The target is a protein of the DUF1878 family, or possibly one domain of it. Its binding site lies across helices and mixes acidic and basic side chains with aromatic and aliphatic ones.

Target sequence: MVNTLESLTEPLIRIRLELLYTELLECHPEYNQLSAETDQYFKTLRDALPDQLQHTVFLYEDAQFSLQSILERSIYIQGFKDALQLFSELQNSSI

The starting design is an 82-residue minibinder that meets this site with three strands, their loops and its second helix.

Starting sequence: HPMTAEEKAEKLARALEEFLEEEVGGGFELSVRLDEVGFAFIYVKSPKGRELEHRYKLKPDTDVDDIIERVIFAADRMLSEE

Predicted starting complex, target first:
Amino acid sequence: MVNTLESLTEPLIRIRLELLYTELLECHPEYNQLSAETDQYFKTLRDALPDQLQHTVFLYEDAQFSLQSILERSIYIQGFKDALQLFSELQNSSI
Amino acid sequence: HPMTAEEKAEKLARALEEFLEEEVGGGFELSVRLDEVGFAFIYVKSPKGRELEHRYKLKPDTDVDDIIERVIFAADRMLSEE
């Protein structure tokens, strides 16, 4: 079993990130459009590439999802750390 | 007769669950969540702790069988790397 704190915080981070994706689709038309275009580009490539590259195309998509998941969690955690550092500095602005 | 986003998410969840039950029996975690704008969040955790996350918008013209194929390919790969 991995760190108990990590086990508890990872599901909460996933929920928070999913809510952000919902907000992006509602509030950022460019994100919504690029997301749709990316899906269409994947299908276009898959349909155009020879059979021997079909396996690789699926691997590429899965790897892209995995990279995105890793990056967004890292950014979320770093943003939290930066906020704590900022608040710490604000509390130390005077004696 | 076009499927709703909810029907598509349910079909996707059932297909993925059937695949996982066949391949590993039990001990996996599976979540398919549909948000209010039709975005599906797919999460799988293997019995050995490997994780899979895919995300797809389920528009009225979305072919859910295409998404099922893409997700099952990833799940199958995840399981065969154990």

Every structure and outcome here is computed, and none comes from a laboratory measurement. Each variant is compared with the parent sequence, the best design up to that point, and all swaps are in the binder.

## Variant 1: E53K

The E53K variant is a keeper, predicted to bind the target better. On the binder's third strand, Glu53 pairs with the target's Arg73 but also lies near the like-charged Glu72. Lys53 instead forms a salt bridge with the target's Glu10 and a hydrogen bond to Ser69, while the binder's nearby Arg55 and Tyr56 gain hydrogen bonds to the target's Gln68 and Glu61. A positive charge seems to suit these acidic surroundings, and E53K enters the parent sequence.

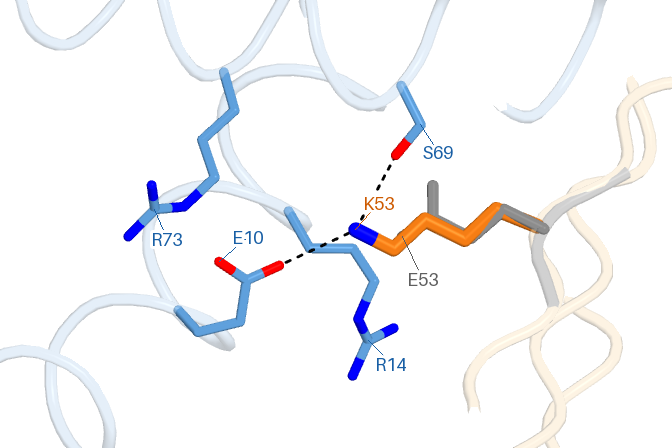
E53K, with the old side chain in gray, the new one in orange, and the target's Glu10, Arg14, Ser69 and Arg73 in blue. In every panel, a dashed line is a polar contact in that particular model; the description keeps to bonds found in a majority of the models.

## Variant 2: H54R

The binder is altered by H54R, and its predicted grip is loosened. His54, on the third strand, hydrogen-bonds to the target's Asp62 and rests against Phe65. Arginine keeps both partners and adds a salt bridge to Asp62. However, the binder's Lys53 loses its bond to the target's Ser69, and Tyr56 parts from the target's Glu61. The longer side chain may disturb its neighbors.

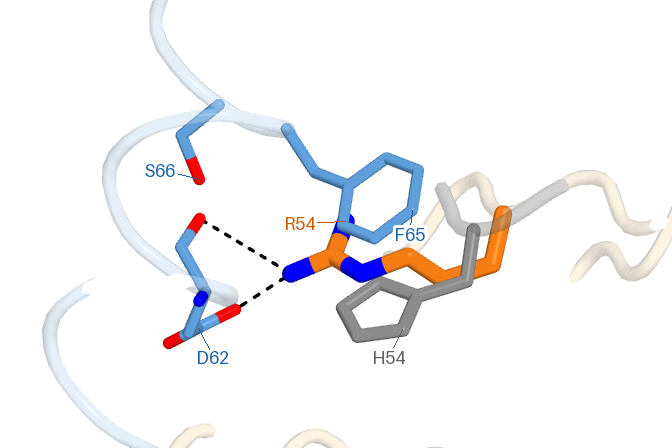
H54R beside the target's Asp62, Phe65 and Ser66.

## Variant 3: F39I+K59R

With F39I+K59R, the modelled association with the target seems to improve. On the second strand, Phe39 touches the target's Leu25, whereas the branched Ile39 reaches Tyr21 as well. In a binder loop, Lys59 has no lasting partner, but Arg59 lies against the target's Ala36 and takes over the salt bridge to Asp39 from the binder's Arg70. Either swap could account for the gain, and both are carried forward.

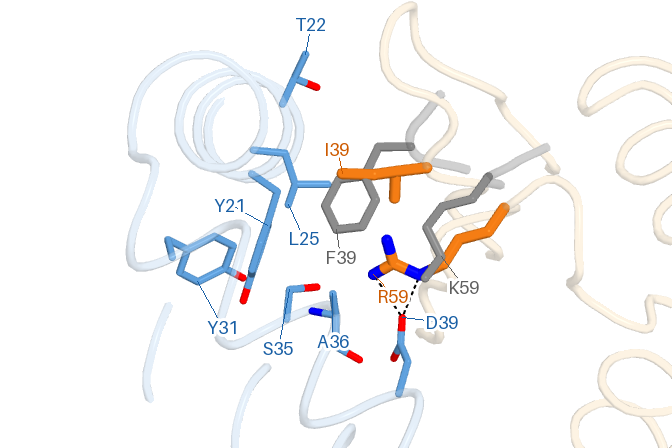
F39I+K59R with target residues including Tyr21, Leu25, Ala36 and Asp39.

## Variant 4: D35S+F73M

The D35S+F73M variant is dropped, as it is predicted to bind far worse. The first strand's Asp35 hydrogen-bonds to the target's Thr22, which the shorter serine only grazes. On the second helix, Phe73 spans the target's His55, Phe58 and Leu59, while methionine retains just Phe58. Both regions lose contact, so the cost cannot be assigned to one.

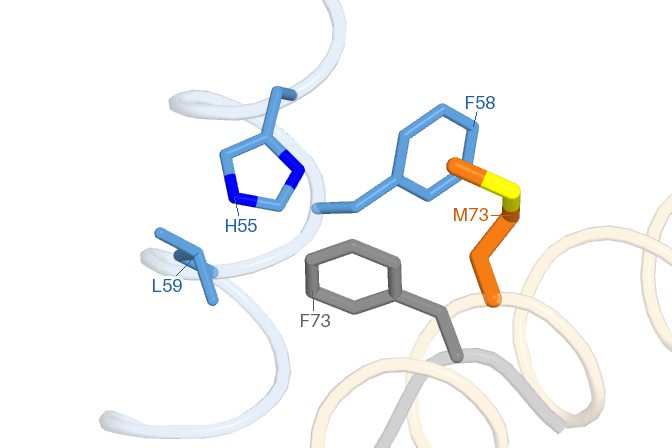
F73M near the target's His55, Phe58 and Leu59.

## Variant 5: D66E+R77Q

Swapping in D66E+R77Q loosens the binder's computed hold. Both positions lie on the second helix. Glu66 preserves the salt bridge that Asp66 makes with the target's Arg46. Gln77 stays against the target's Leu59 but, being neutral, gives up arginine's salt bridge to Asp62. That lost pairing is a plausible cause, though neither swap is tested alone.

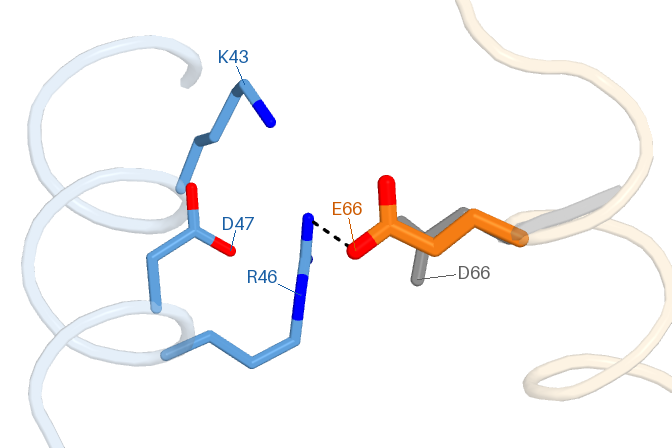
D66E with the target's Lys43, Arg46 and Asp47.

## Variant 6: D61N

With D61N, the predicted association deteriorates sharply, and the binder can no longer be placed reliably. Its Asp61 sits in a loop and makes no consistent contact with the target, so the contacts do not explain this result. The aspartate may help shape the loop leading into the second helix.

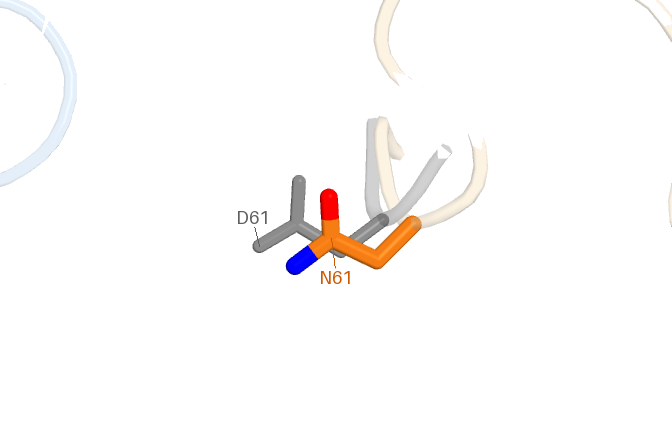
D61N laid onto the earlier design's pose, with no target residue near enough to draw.

## Variant 7: E51L+E69D

The E51L+E69D variant is set aside, with weaker binding expected. Leu51 removes a third-strand negative charge near the target's Glu10 but finds no partner, and the binder's Lys53 loses its bridge to that glutamate. On the second helix, Glu69 pairs with the target's Arg46 and leans on Phe58. Aspartate, a carbon shorter, loses the pairing and scarcely meets the ring, suggesting that reach matters here.

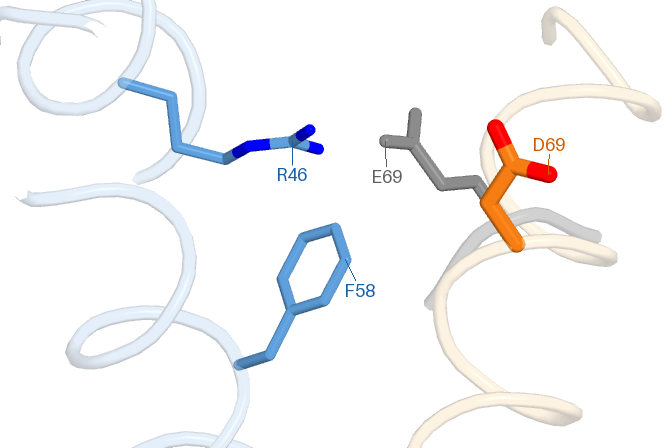
E69D beside the target's Arg46 and Phe58.

## Variant 8: A74E

The binder is altered by A74E, and its modelled grip is greatly loosened, leaving its position on the target uncertain. Ala74, on the second helix, sits directly against the target's Asp62. A glutamate there would bring both bulk and negative charge up to a carboxylate, which probably explains the loss.

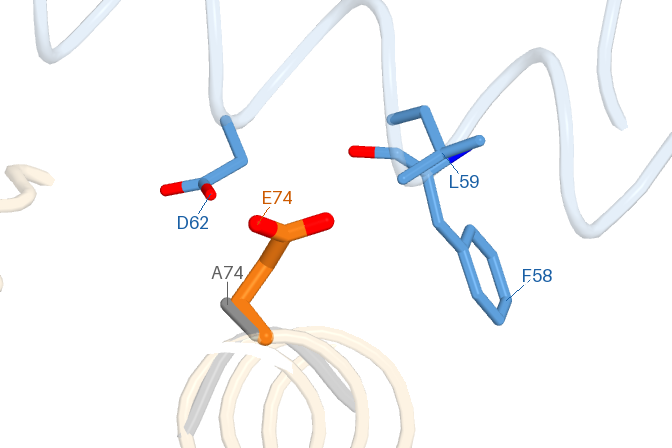
A74E laid onto the earlier design's pose, near the target's Phe58, Leu59 and Asp62.

## Variant 9: Y43Q+Y56F

With Y43Q+Y56F, the computed association falls off steeply. The second strand's Tyr43 lies against the target's Arg14, and glutamine keeps that contact while adding a hydrogen bond. On the third strand, Phe56 still meets the target's Phe65 but, lacking tyrosine's hydroxyl, loses Glu61. The missing ring at 43, the missing hydroxyl at 56, or both could be responsible.

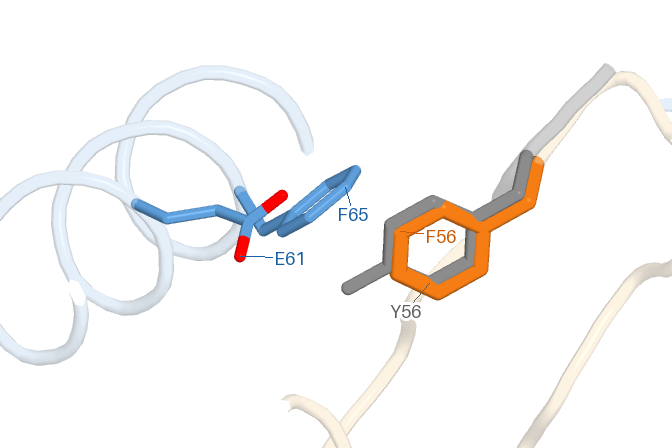
Y56F with the target's Glu61 and Phe65.

## Variant 10: Y43D

The Y43D variant is another to drop, predicted to bind far worse. An acid might seem a natural partner for the target's Arg14, but Asp43 forms no salt bridge with it. It gives up tyrosine's contact and lies near the target's Glu18, a like charge. Together with the previous variant, this suggests that Arg14 is better served by a broad aromatic ring.

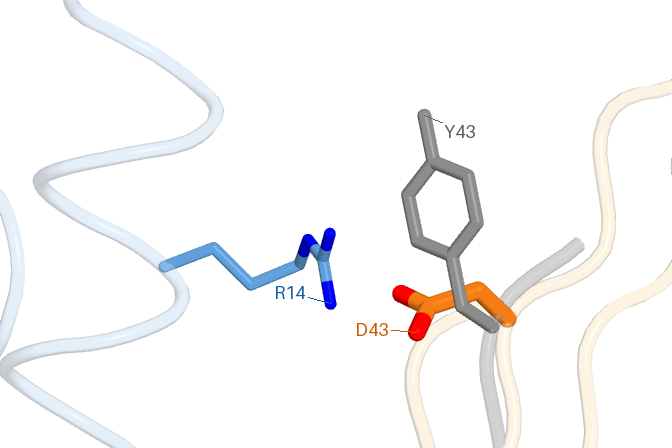
Y43D next to the target's Arg14.

## Variant 11: R33K+D66V

Introducing R33K+D66V greatly weakens the predicted grip. On the first strand, Lys33 retains arginine's salt bridge to the target's Glu18. Val66 touches the target's Phe42 and Arg46 but cannot pair with the arginine's charge as aspartate does. The binder's Glu36 and Val37 also lose contact with the target's Thr22 and Leu25, respectively, so either swap may contribute.

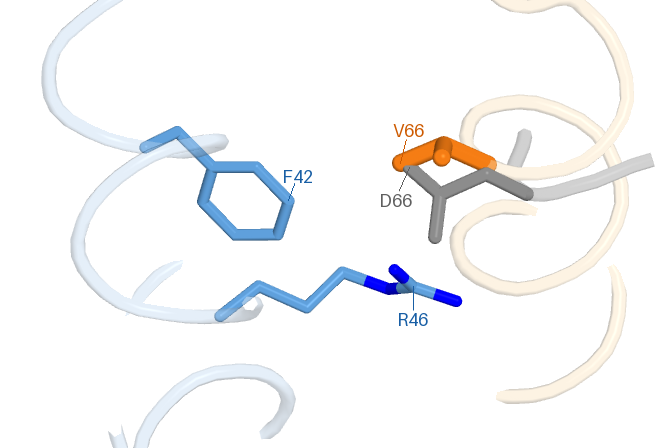
D66V near the target's Phe42 and Arg46.

## Variant 12: D35S+H54R

With D35S+H54R, the modelled association seems to deteriorate badly. Ser35 again gives up the hydrogen bond to the target's Thr22, and the binder's adjacent Glu36 and Val37 shed contacts, as in variant 4. Arg54 bridges to the target's Asp62 and stays against Phe65 without rescuing the design. The recurring pattern suggests that Asp35 steadies the loop that follows it.

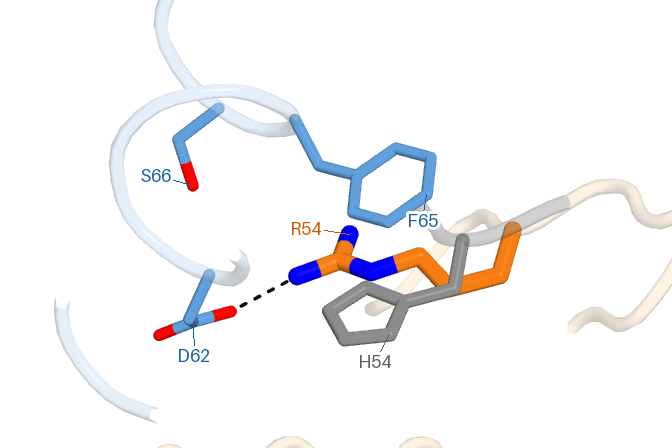
H54R with the target's Asp62, Phe65 and Ser66.

## Variant 13: F41I+R55M

The F41I+R55M variant is discarded, with far worse predicted binding and no dependable placement. In the parent sequence, the second strand's Phe41 lies against the target's Glu18 and Tyr21. The third strand's Arg55 hydrogen-bonds to the target's Tyr21 and Gln68 and touches Phe65. Isoleucine offers less surface and methionine cannot donate those bonds, so the pair probably undermines the support around Tyr21.

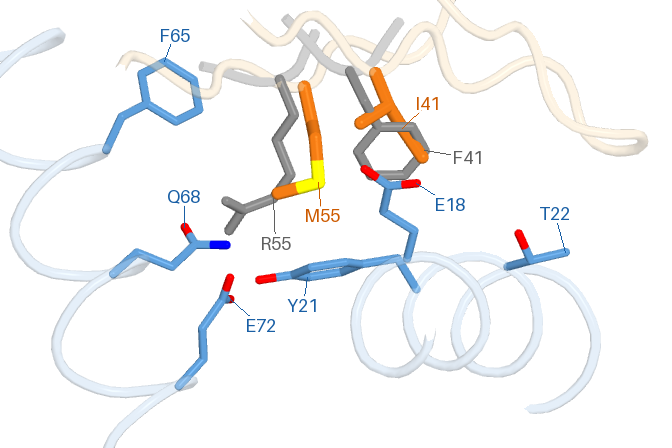
F41I+R55M among target residues including Glu18, Tyr21, Phe65 and Gln68.

## Variant 14: E69Q+F73Y

The binder is altered by E69Q+F73Y, and its expected hold slackens. Gln69 has the length to touch the target's Phe58 but no charge to pair with Arg46. Tyr73 gains a hydrogen bond to the backbone of the target's His55 while losing Leu59. Each position is changed only in company, but these contacts suggest a preference for glutamate at 69 and phenylalanine at 73.

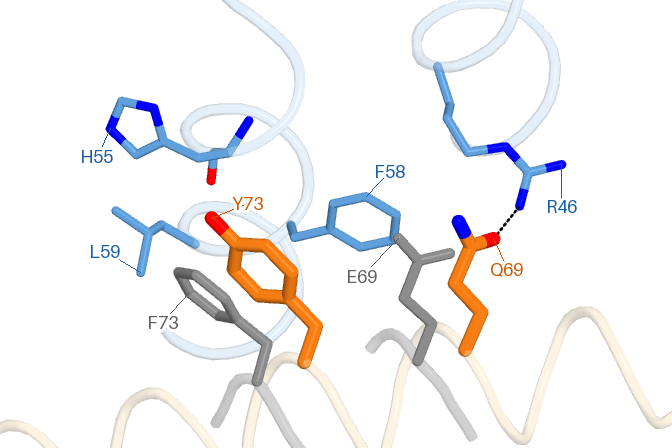
E69Q+F73Y with the target's Arg46, His55, Phe58 and Leu59.

## Variant 15: H54R

With H54R alone, now on the updated parent sequence, the predicted association again declines. Arg54 forms its salt bridge to the target's Asp62, but the binder's Ala74 loses touch with that residue and Tyr56 once more leaves the target's Glu61. The compact histidine seems to fit better. This decline is milder than that of variant 12, which points to an added cost from D35S there.

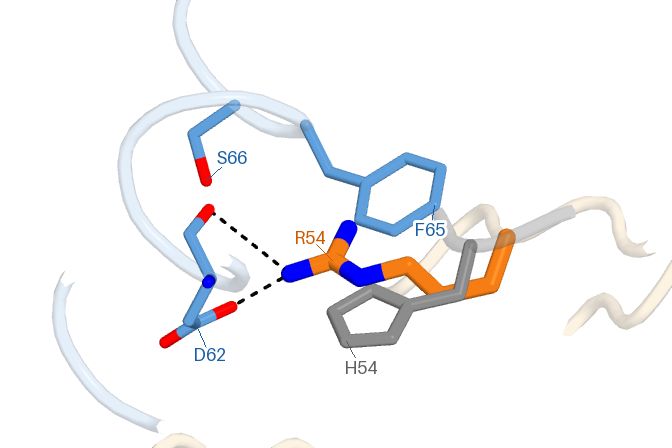
H54R alongside the target's Asp62, Phe65 and Ser66.

## Variant 16: A74Y+R77T

The A74Y+R77T variant is dropped, its computed binding far worse. Tyr74 reaches beyond the target's Asp62 to Phe58 and Glu61, hydrogen-bonding to the latter, while the binder's Tyr56 loses Glu61. Thr77 only brushes the target's Leu59 and Asp62, both of which arginine engages. Crowding at 74 and lost reach at 77 are both possible causes.

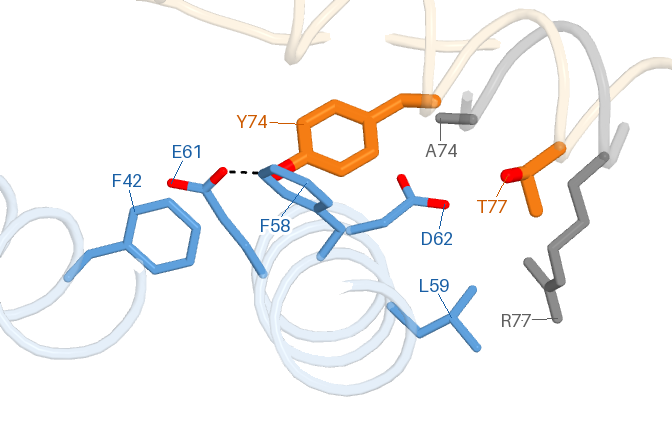
A74Y+R77T with the target's Phe42, Phe58, Leu59, Glu61 and Asp62.

## Variant 17: E36K+F41T

Swapping in E36K+F41T loosens the predicted grip severely, and no trustworthy pose remains. Glu36, in a binder loop, touches the target's Thr22 and lies near the like-charged Glu26, so lysine looks chemically reasonable. The small, polar Thr41 is unlikely to cover the target's Glu18 and Tyr21 as phenylalanine does. As in variant 13, losing that ring coincides with an uncertain pose.

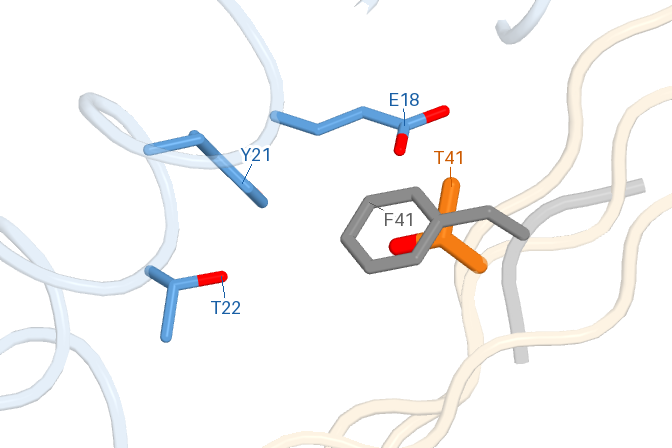
F41T near the target's Glu18, Tyr21 and Thr22.

## Variant 18: E36K+E51V

With E36K+E51V, the modelled association seems to improve. Lys36 keeps the contact with the target's Thr22 and turns the repulsion from Glu26 into a salt bridge. Val51 removes a like charge near the target's Glu10 without gaining a partner, and the binder's Lys53 loses its bridge to that residue. The credit cannot be divided, but the result makes F41T the likelier source of the previous loss. Both swaps join the parent sequence.

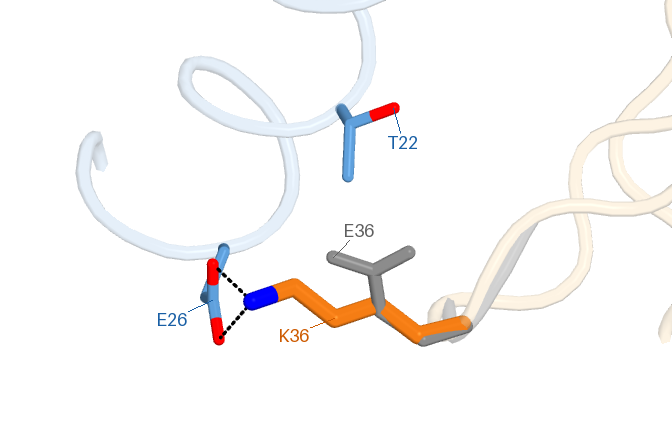
E36K beside the target's Thr22 and Glu26.

## Variant 19: A74S

The A74S variant is left behind, predicted to bind worse. Ser74 adds a hydrogen bond to the target's Asp62, yet the binder's His54, Arg55 and Tyr56 lose contacts with the target's Asp62, Phe65 and Glu61, respectively. Considering the glutamate and tyrosine tried here too, this spot seems to have little room for anything beyond alanine's methyl group.

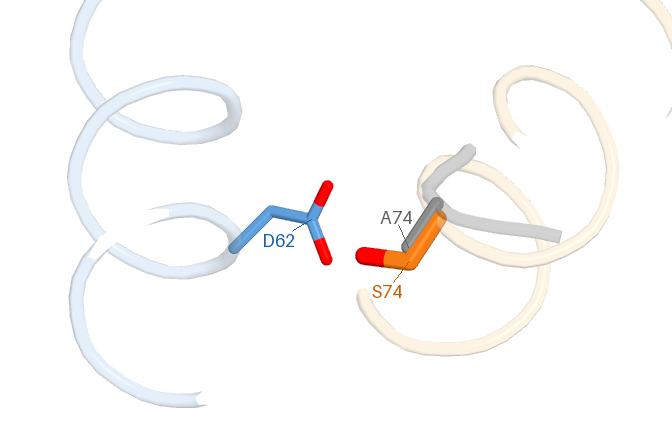
A74S next to the target's Asp62.

## What the predictions favor

The best design overall is variant 18, which carries E36K+F39I+E51V+E53K+K59R. It is predicted to bind far better than the starting design, and its interface is modelled with confidence.

Final sequence: HPMTAEEKAEKLARALEEFLEEEVGGGFELSVRLDKVGIAFIYVKSPKGRVLKHRYKLRPDTDVDDIIERVIFAADRMLSEE

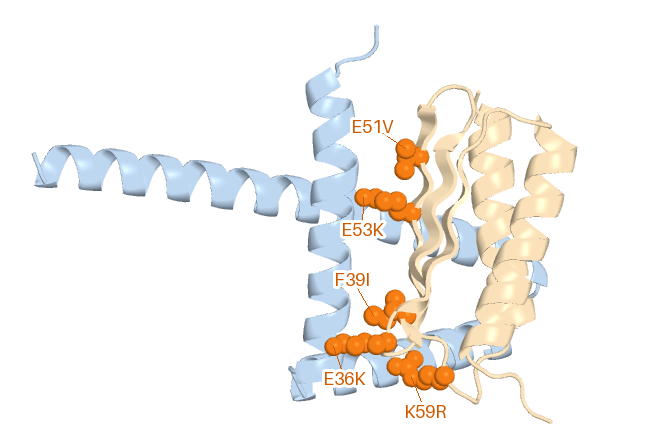
The whole final complex, with the target in pale blue, the binder in pale orange and the side chains that differ from the start as orange spheres.

The predictions favor positive charge toward the target's acidic edges, with the binder's Lys36 at Glu26, Arg59 at Asp39, and lysine in place of glutamate at 53. The existing pairings are worth keeping too: the binder's Arg33 with the target's Glu18, Arg70 with Glu61, and Asp66 and Glu69 with Arg46.

Large side chains appear to carry the core. The binder's Ile39, Phe41 and Arg55 gather around the target's Tyr21, Tyr43 covers the target's Arg14, and Phe73 and Arg77 lie along the target's patch of His55, Phe58 and Leu59. Hydrogen bonds from the binder's Asp35, His54 and Tyr56 engage the target's Thr22, Asp62 and Glu61. Much of this evidence comes from paired swaps, while single swaps support the binder's Tyr43, Lys53, His54, Asp61 and Ala74.

The predictions argue against stripping aromatic rings from the binder's second strand, placing an acid near the target's Glu18 or Asp62, enlarging Ala74, or replacing the binder's Asp61 with asparagine, despite its distance from the target. They favor a new salt bridge or hydrogen bond only where the neighboring contacts largely survive it.